Scientist: An exposed phenylalanine, just after a lysine and an arginine, marks this site on a DUF3788 family protein from Phycisphaerae. We have a 94-residue minibinder to work with.

Target: MPKYAPPSKWTDEFNTPTIEELRKLVINDAKKAFDKAITKIEALGDIETRPHWYGEAWFWSVAFFAKDSEQPLAIVVPSPEDIMIATQLTHEFIDQLSTRRLKRFVRDGLELAMPPHDTDWAYWLIPTPNAVEDVMPVLKSKYNFYFKDS

Starting binder: QDVDEIIELVDEALERAIDRRRRGSHTSADVSLELAAAAPFLAGLPSHVARLFIRFLARDDDDDDDDDDPEDIRNWYLNLRRQIRRALARAARR

What kind of evidence is there?

Colleague: All structures and binding outcomes here are computed, and none is measured. Binder helix 3 lies against target D108, E111 and L112, while helix 4 runs past target F105 and along the strand carrying Y123 and L125. Each step is compared with the parent sequence, the best design so far.

Scientist: What does N75→Y in helix 4 do?

Colleague: It is predicted to weaken binding greatly. Binder N75 rests against target F105, and with tyrosine there is no reliable docked arrangement. An aromatic partner for F105 sounds attractive, but the ring may need more room than is available.

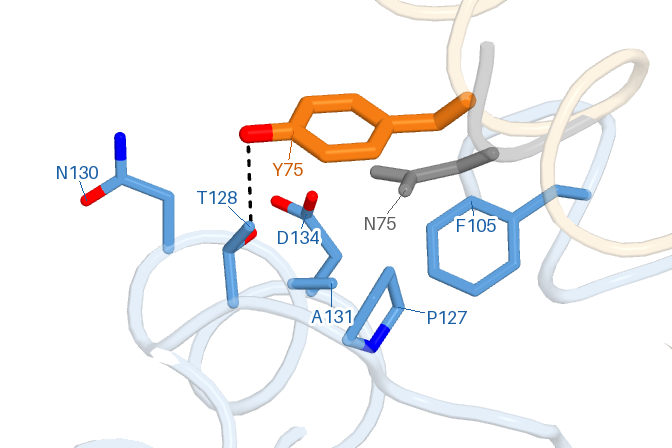
N75→Y near target F105, P127 and N130, with the old side chain gray, the new one orange and target residues blue. In every panel, a dashed line is a polar contact in that particular model; the text counts only contacts that most of the models share.

Scientist: And R55→D/E71→A, in helices 3 and 4?

Colleague: Predicted binding is sharply reduced. Binder R55 forms salt bridges with target D108 and E111, and binder E71 hydrogen-bonds to target T128 and N130. Aspartate would face like charges and alanine cannot make those hydrogen bonds, so either could explain why no convincing complex forms.

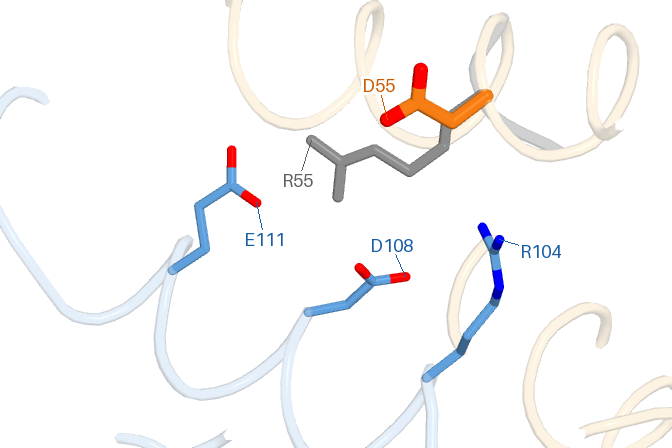
R55→D, overlaid on the parent pose, near target R104, D108 and E111.

Scientist: How does R59→E fare, in the loop after helix 3?

Colleague: It is predicted to be beneficial, and it enters the parent sequence. Neither side chain holds a steady contact with the target in this comparison, so direct contacts don't explain the gain. A negative charge may simply suit the neighborhood of target R104 better.

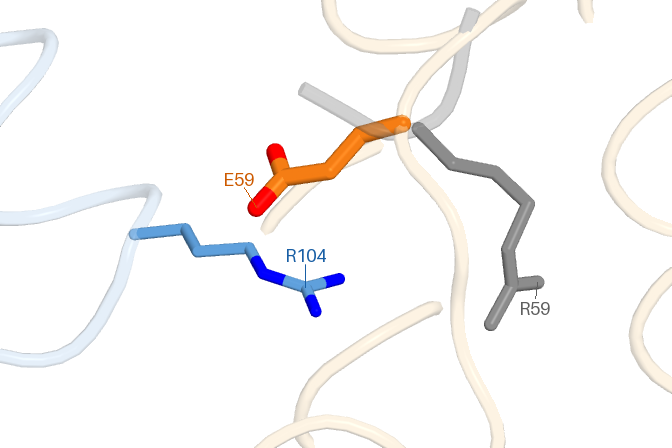
R59→E near target R104.

Scientist: What about H48→N in helix 3?

Colleague: Predicted binding is essentially unchanged, so histidine stays. Binder H48 touches target L112 and H117 and hydrogen-bonds to the latter. Asparagine keeps L112 but exchanges H117 for P116, apparently an even trade.

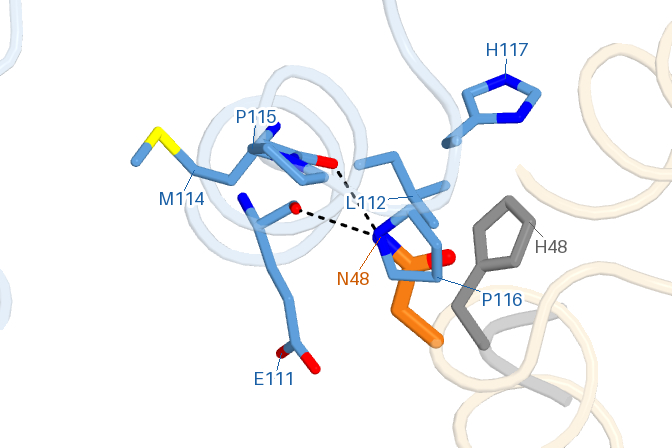
H48→N beside target L112, P116 and H117.

Scientist: Suppose helix 4 takes R82→P.

Colleague: That is predicted to be strongly deleterious. Binder R82 lies against target Y4 and L125 and hydrogen-bonds to the backbone of K3. The proline variant has no dependable pose. Proline lacks the backbone NH that a helix relies on, so it probably distorts helix 4.

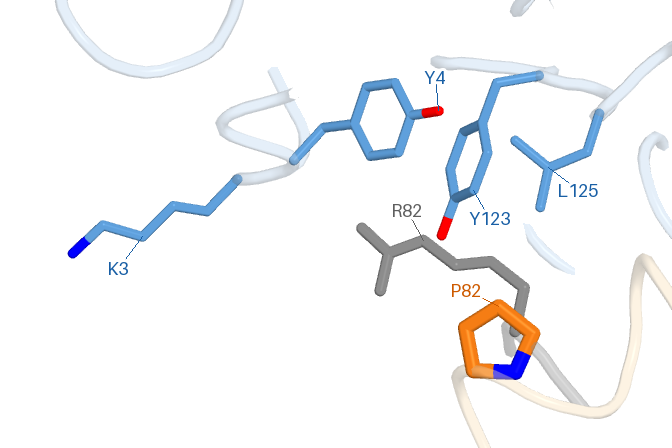
R82→P near target K3, Y4 and L125.

Scientist: What comes of H48→Y/L78→K?

Colleague: The pair is predicted to weaken binding severely, leaving the binder's placement uncertain. Tyrosine may crowd target L112 and H117, where the histidine sits. Lysine brings a charge to where binder L78 meets the nonpolar target residues L125 and P127. Their effects can't be separated here.

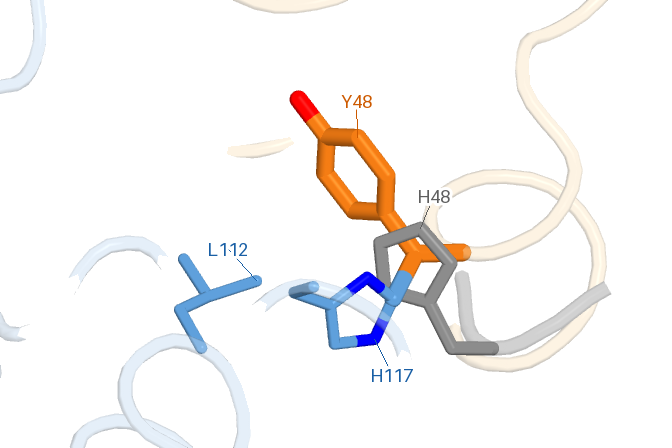
H48→Y beside target L112 and H117.

Scientist: And H48→N/L52→V, both in helix 3?

Colleague: Predicted binding is improved, and both are carried forward. Binder N48 now hydrogen-bonds to the target backbone at E111, M114 and H117, while touching L112 and P116. Binder V52 keeps leucine's contacts with target D108 and L112 and adds E111. Nearby, binder P46 settles against target P116 and H117, and binder V49 against L112.

Since H48→N alone is neutral, valine makes the difference, at least alongside asparagine. Its shorter side chain may let the helix sit closer, bringing the amide of N48 within reach of the target backbone.

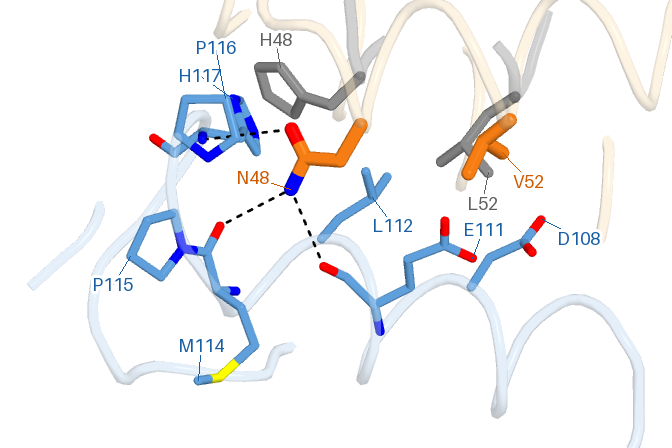
H48→N/L52→V against target D108, E111, L112 and the M114 to H117 loop.

Scientist: From there, what does N48→I/E71→Y do?

Colleague: It is predicted to be highly deleterious, with no trustworthy pose. Isoleucine has no polar group to replace the bonds from binder N48 to the target backbone. Tyrosine puts a bulky ring where binder E71 bonds to target T128 and N130. Either or both could be responsible.

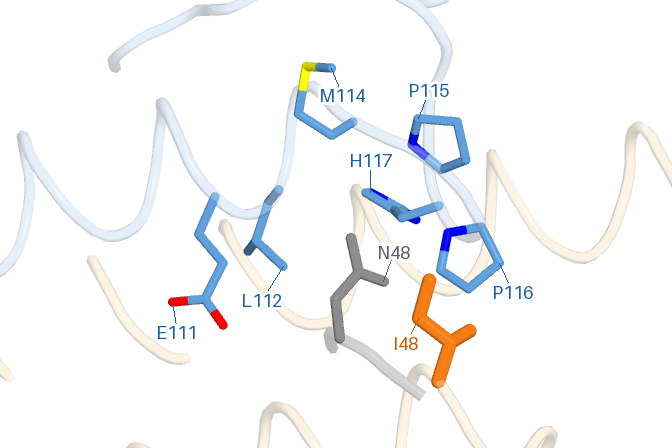
N48→I, overlaid on the parent pose, near target E111, M114 and H117.

Scientist: What happens with R82→N?

Colleague: This substitution is predicted to be neutral and is not kept. Asparagine still touches target L125 but lets go of Y4. Binder R86 picks up Y4 while losing target P2 and its salt bridge to D118, and binder Q83 loses a hydrogen bond to target H117. This edge seems adaptable, which suggests that proline's trouble lies in the backbone.

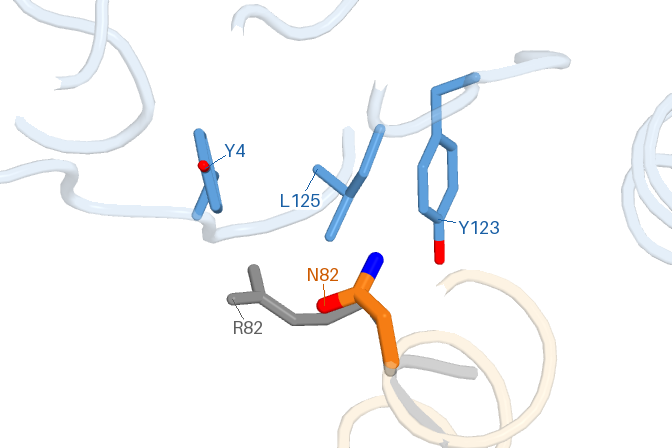
R82→N near target Y4, Y123 and L125.

Scientist: How about W76→R in helix 4?

Colleague: It is predicted to strengthen binding, and it joins the parent sequence. Binder W76 lies against target R104 and F105 and hydrogen-bonds to D108. Arginine preserves that packing and forms a salt bridge with D108, which apparently outweighs having the positive R104 close by.

The neighbors adjust too. Binder D69 takes over the salt bridge to target K103 from binder D72, which moves away from the like-charged target D134 and bonds to the backbone of R104 and F105. Binder N79 loses touch with F105.

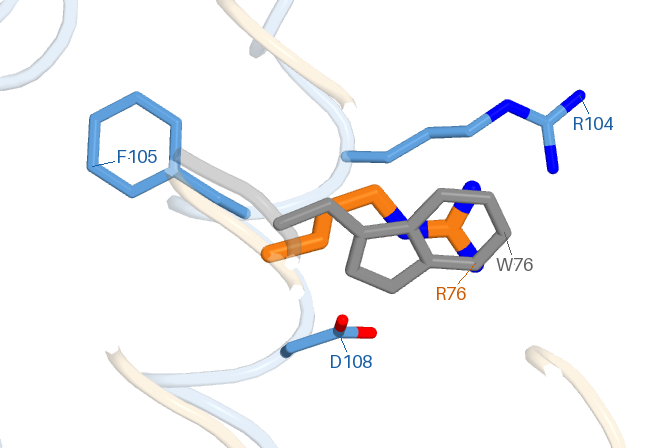
W76→R beside target R104, F105 and D108.

Scientist: And P46→D, in the loop before helix 3?

Colleague: Predicted binding is reduced, so proline stays. Aspartate touches target P116 and H117 just as proline does, and even adds a hydrogen bond to H117, so the contacts don't account for the loss. Proline's rigidity may help shape the loop, or a charge may be costly to bury here.

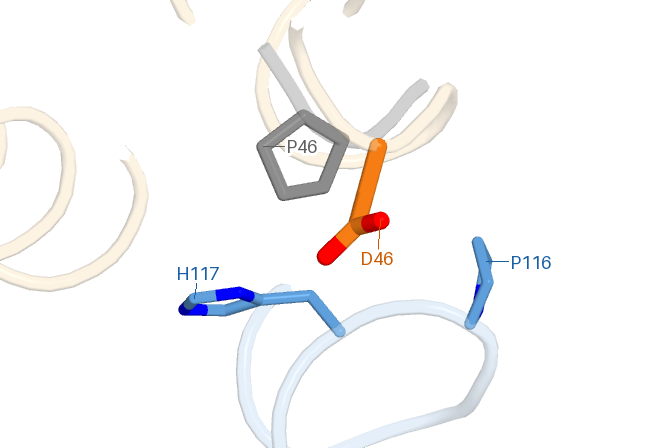
P46→D beside target P116 and H117.

Scientist: What does R94→Q do at the binder's C-terminus?

Colleague: It is predicted to be neutral, and the parent sequence stands. Neither residue makes a lasting contact with the target, which fits the lack of effect.

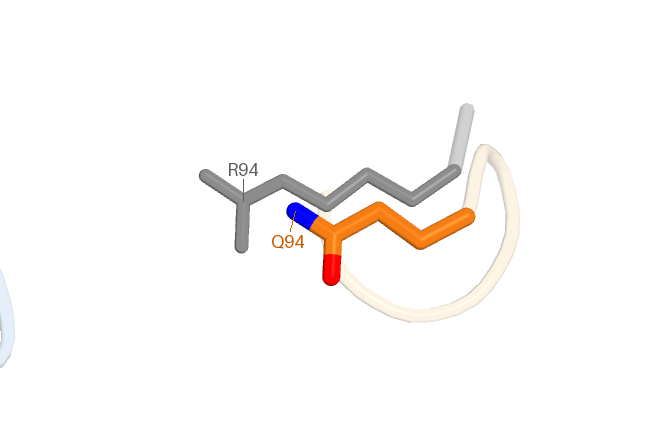
R94→Q, with no target residue close enough to be drawn.

Scientist: What about A58→T/R82→E?

Colleague: Predicted binding is about the same, and neither is adopted. Binder position 58, in helix 3, has no steady target contact either way. Glutamate at 82 keeps target L125 but gives up K3 and Y4, and binder R86 loses its salt bridge to target D118. Even a charge reversal seems tolerable here.

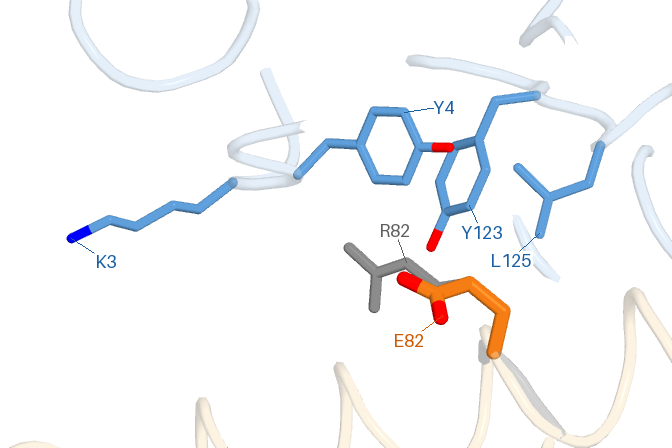
R82→E near target K3, Y4 and L125.

Scientist: How does D72→W in helix 4 turn out?

Colleague: It is predicted to weaken binding markedly. Binder D72 touches target K103 and accepts hydrogen bonds from the backbone of R104 and F105, whereas tryptophan only leans on R104. The salt bridge from binder D69 to K103 disappears, and binder R21 comes near the like-charged R104. Even the distant binder N48 loses target L112 and a bond to the P115 backbone, suggesting that the ring displaces the whole binder.

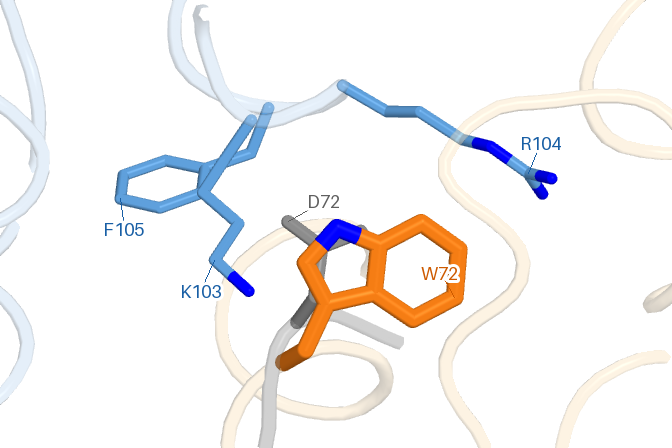
D72→W near target K103, R104 and F105.

Scientist: And V52→Y in helix 3?

Colleague: Predicted binding is greatly reduced. Tyrosine touches the same target residues as valine: D108, E111 and L112. But binder N48 loses its contact with target P116 and its bonds to the backbone of P115 and H117. The larger side chain probably props the helix away from that loop, consistent with valine doing better than leucine.

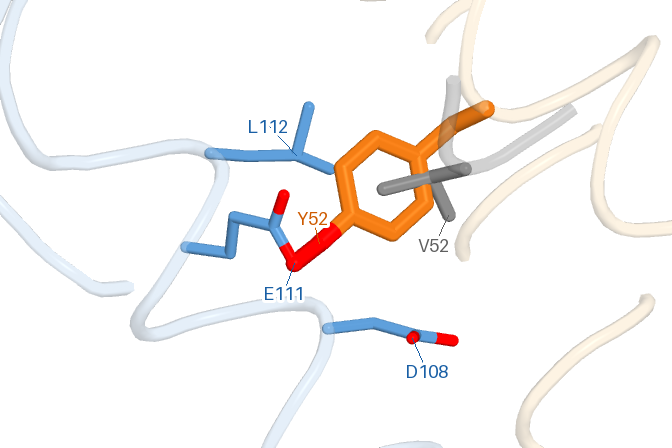
V52→Y against target D108, E111 and L112.

Scientist: What does S47→Q/N75→G give?

Colleague: The combination is predicted to be very deleterious, and the binder finds no well-defined position. Binder S47, in helix 3, only grazes target P116. Glycine at 75 removes the side chain that meets target F105 and may loosen helix 4. That is a plausible cause, though a contribution from glutamine can't be excluded.

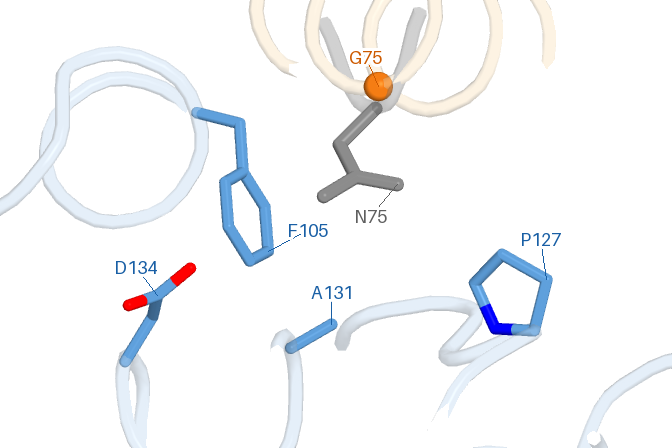
N75→G, overlaid on the parent pose, near target F105, P127 and A131.

Scientist: And L78→N in helix 4?

Colleague: This is predicted to weaken binding substantially. Binder L78 covers target L125 and P127, but the shorter, polar asparagine merely brushes L125. Binder E71 loses its bond to target N130, and binder N48 gains contact with target H117 while losing L112 and the P115 backbone. This nonpolar patch appears to need a hydrophobic partner to keep the binder seated.

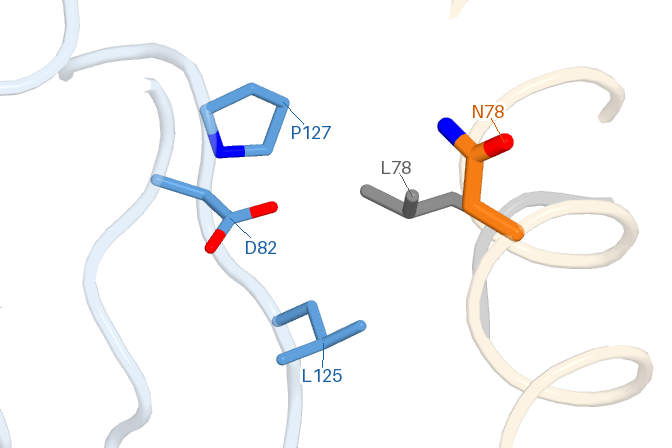
L78→N near target D82, L125 and P127.

Scientist: Which design comes out best overall?

Colleague: The one carrying H48→N/L52→V/R59→E/W76→R. Its predicted binding is much improved over the start, and the modelled interface is a confident one. In this model, binder E59 does form a salt bridge with target R104, as does binder D63.

Final binder: QDVDEIIELVDEALERAIDRRRRGSHTSADVSLELAAAAPFLAGLPSNVARVFIRFLAEDDDDDDDDDDPEDIRNRYLNLRRQIRRALARAARR

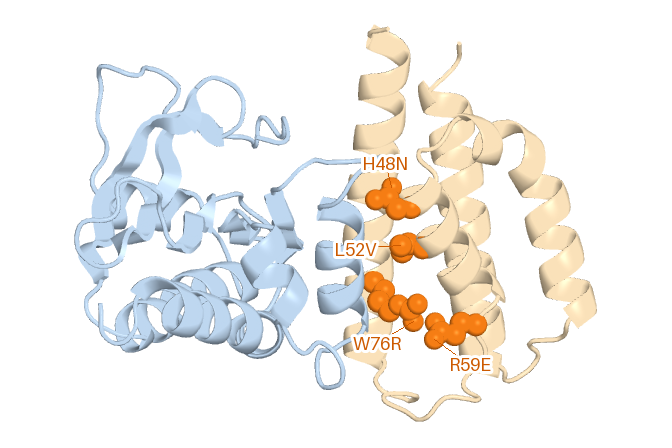
The final complex, with the target pale blue, the binder pale orange and side chains that differ from the start as orange spheres.

Scientist: So what does this target want from a binder?

Colleague: On binder helix 3, the predictions favor a compact valine at 52 against target L112, paired with asparagine at 48 to bond to the target backbone, and proline at 46 just before the helix. On helix 4, they favor leucine at 78 over target L125 and P127, aspartate at 72 for the backbone of R104 and F105, and a modest side chain such as asparagine at 75.

They also favor matched charges, with arginine at binder 76 facing target D108 and an acid at binder 59 near target R104. Binder R51, R55 and E71 make complementary polar contacts, as do Q83, R86 and R90 around target H117 and D118, though no step isolates their value. Binder positions 82 and 94 look more forgiving.

The predictions argue against large aromatic rings at binder 52, 72 and 75, a small polar residue at 78, aspartate at 46 and proline within helix 4.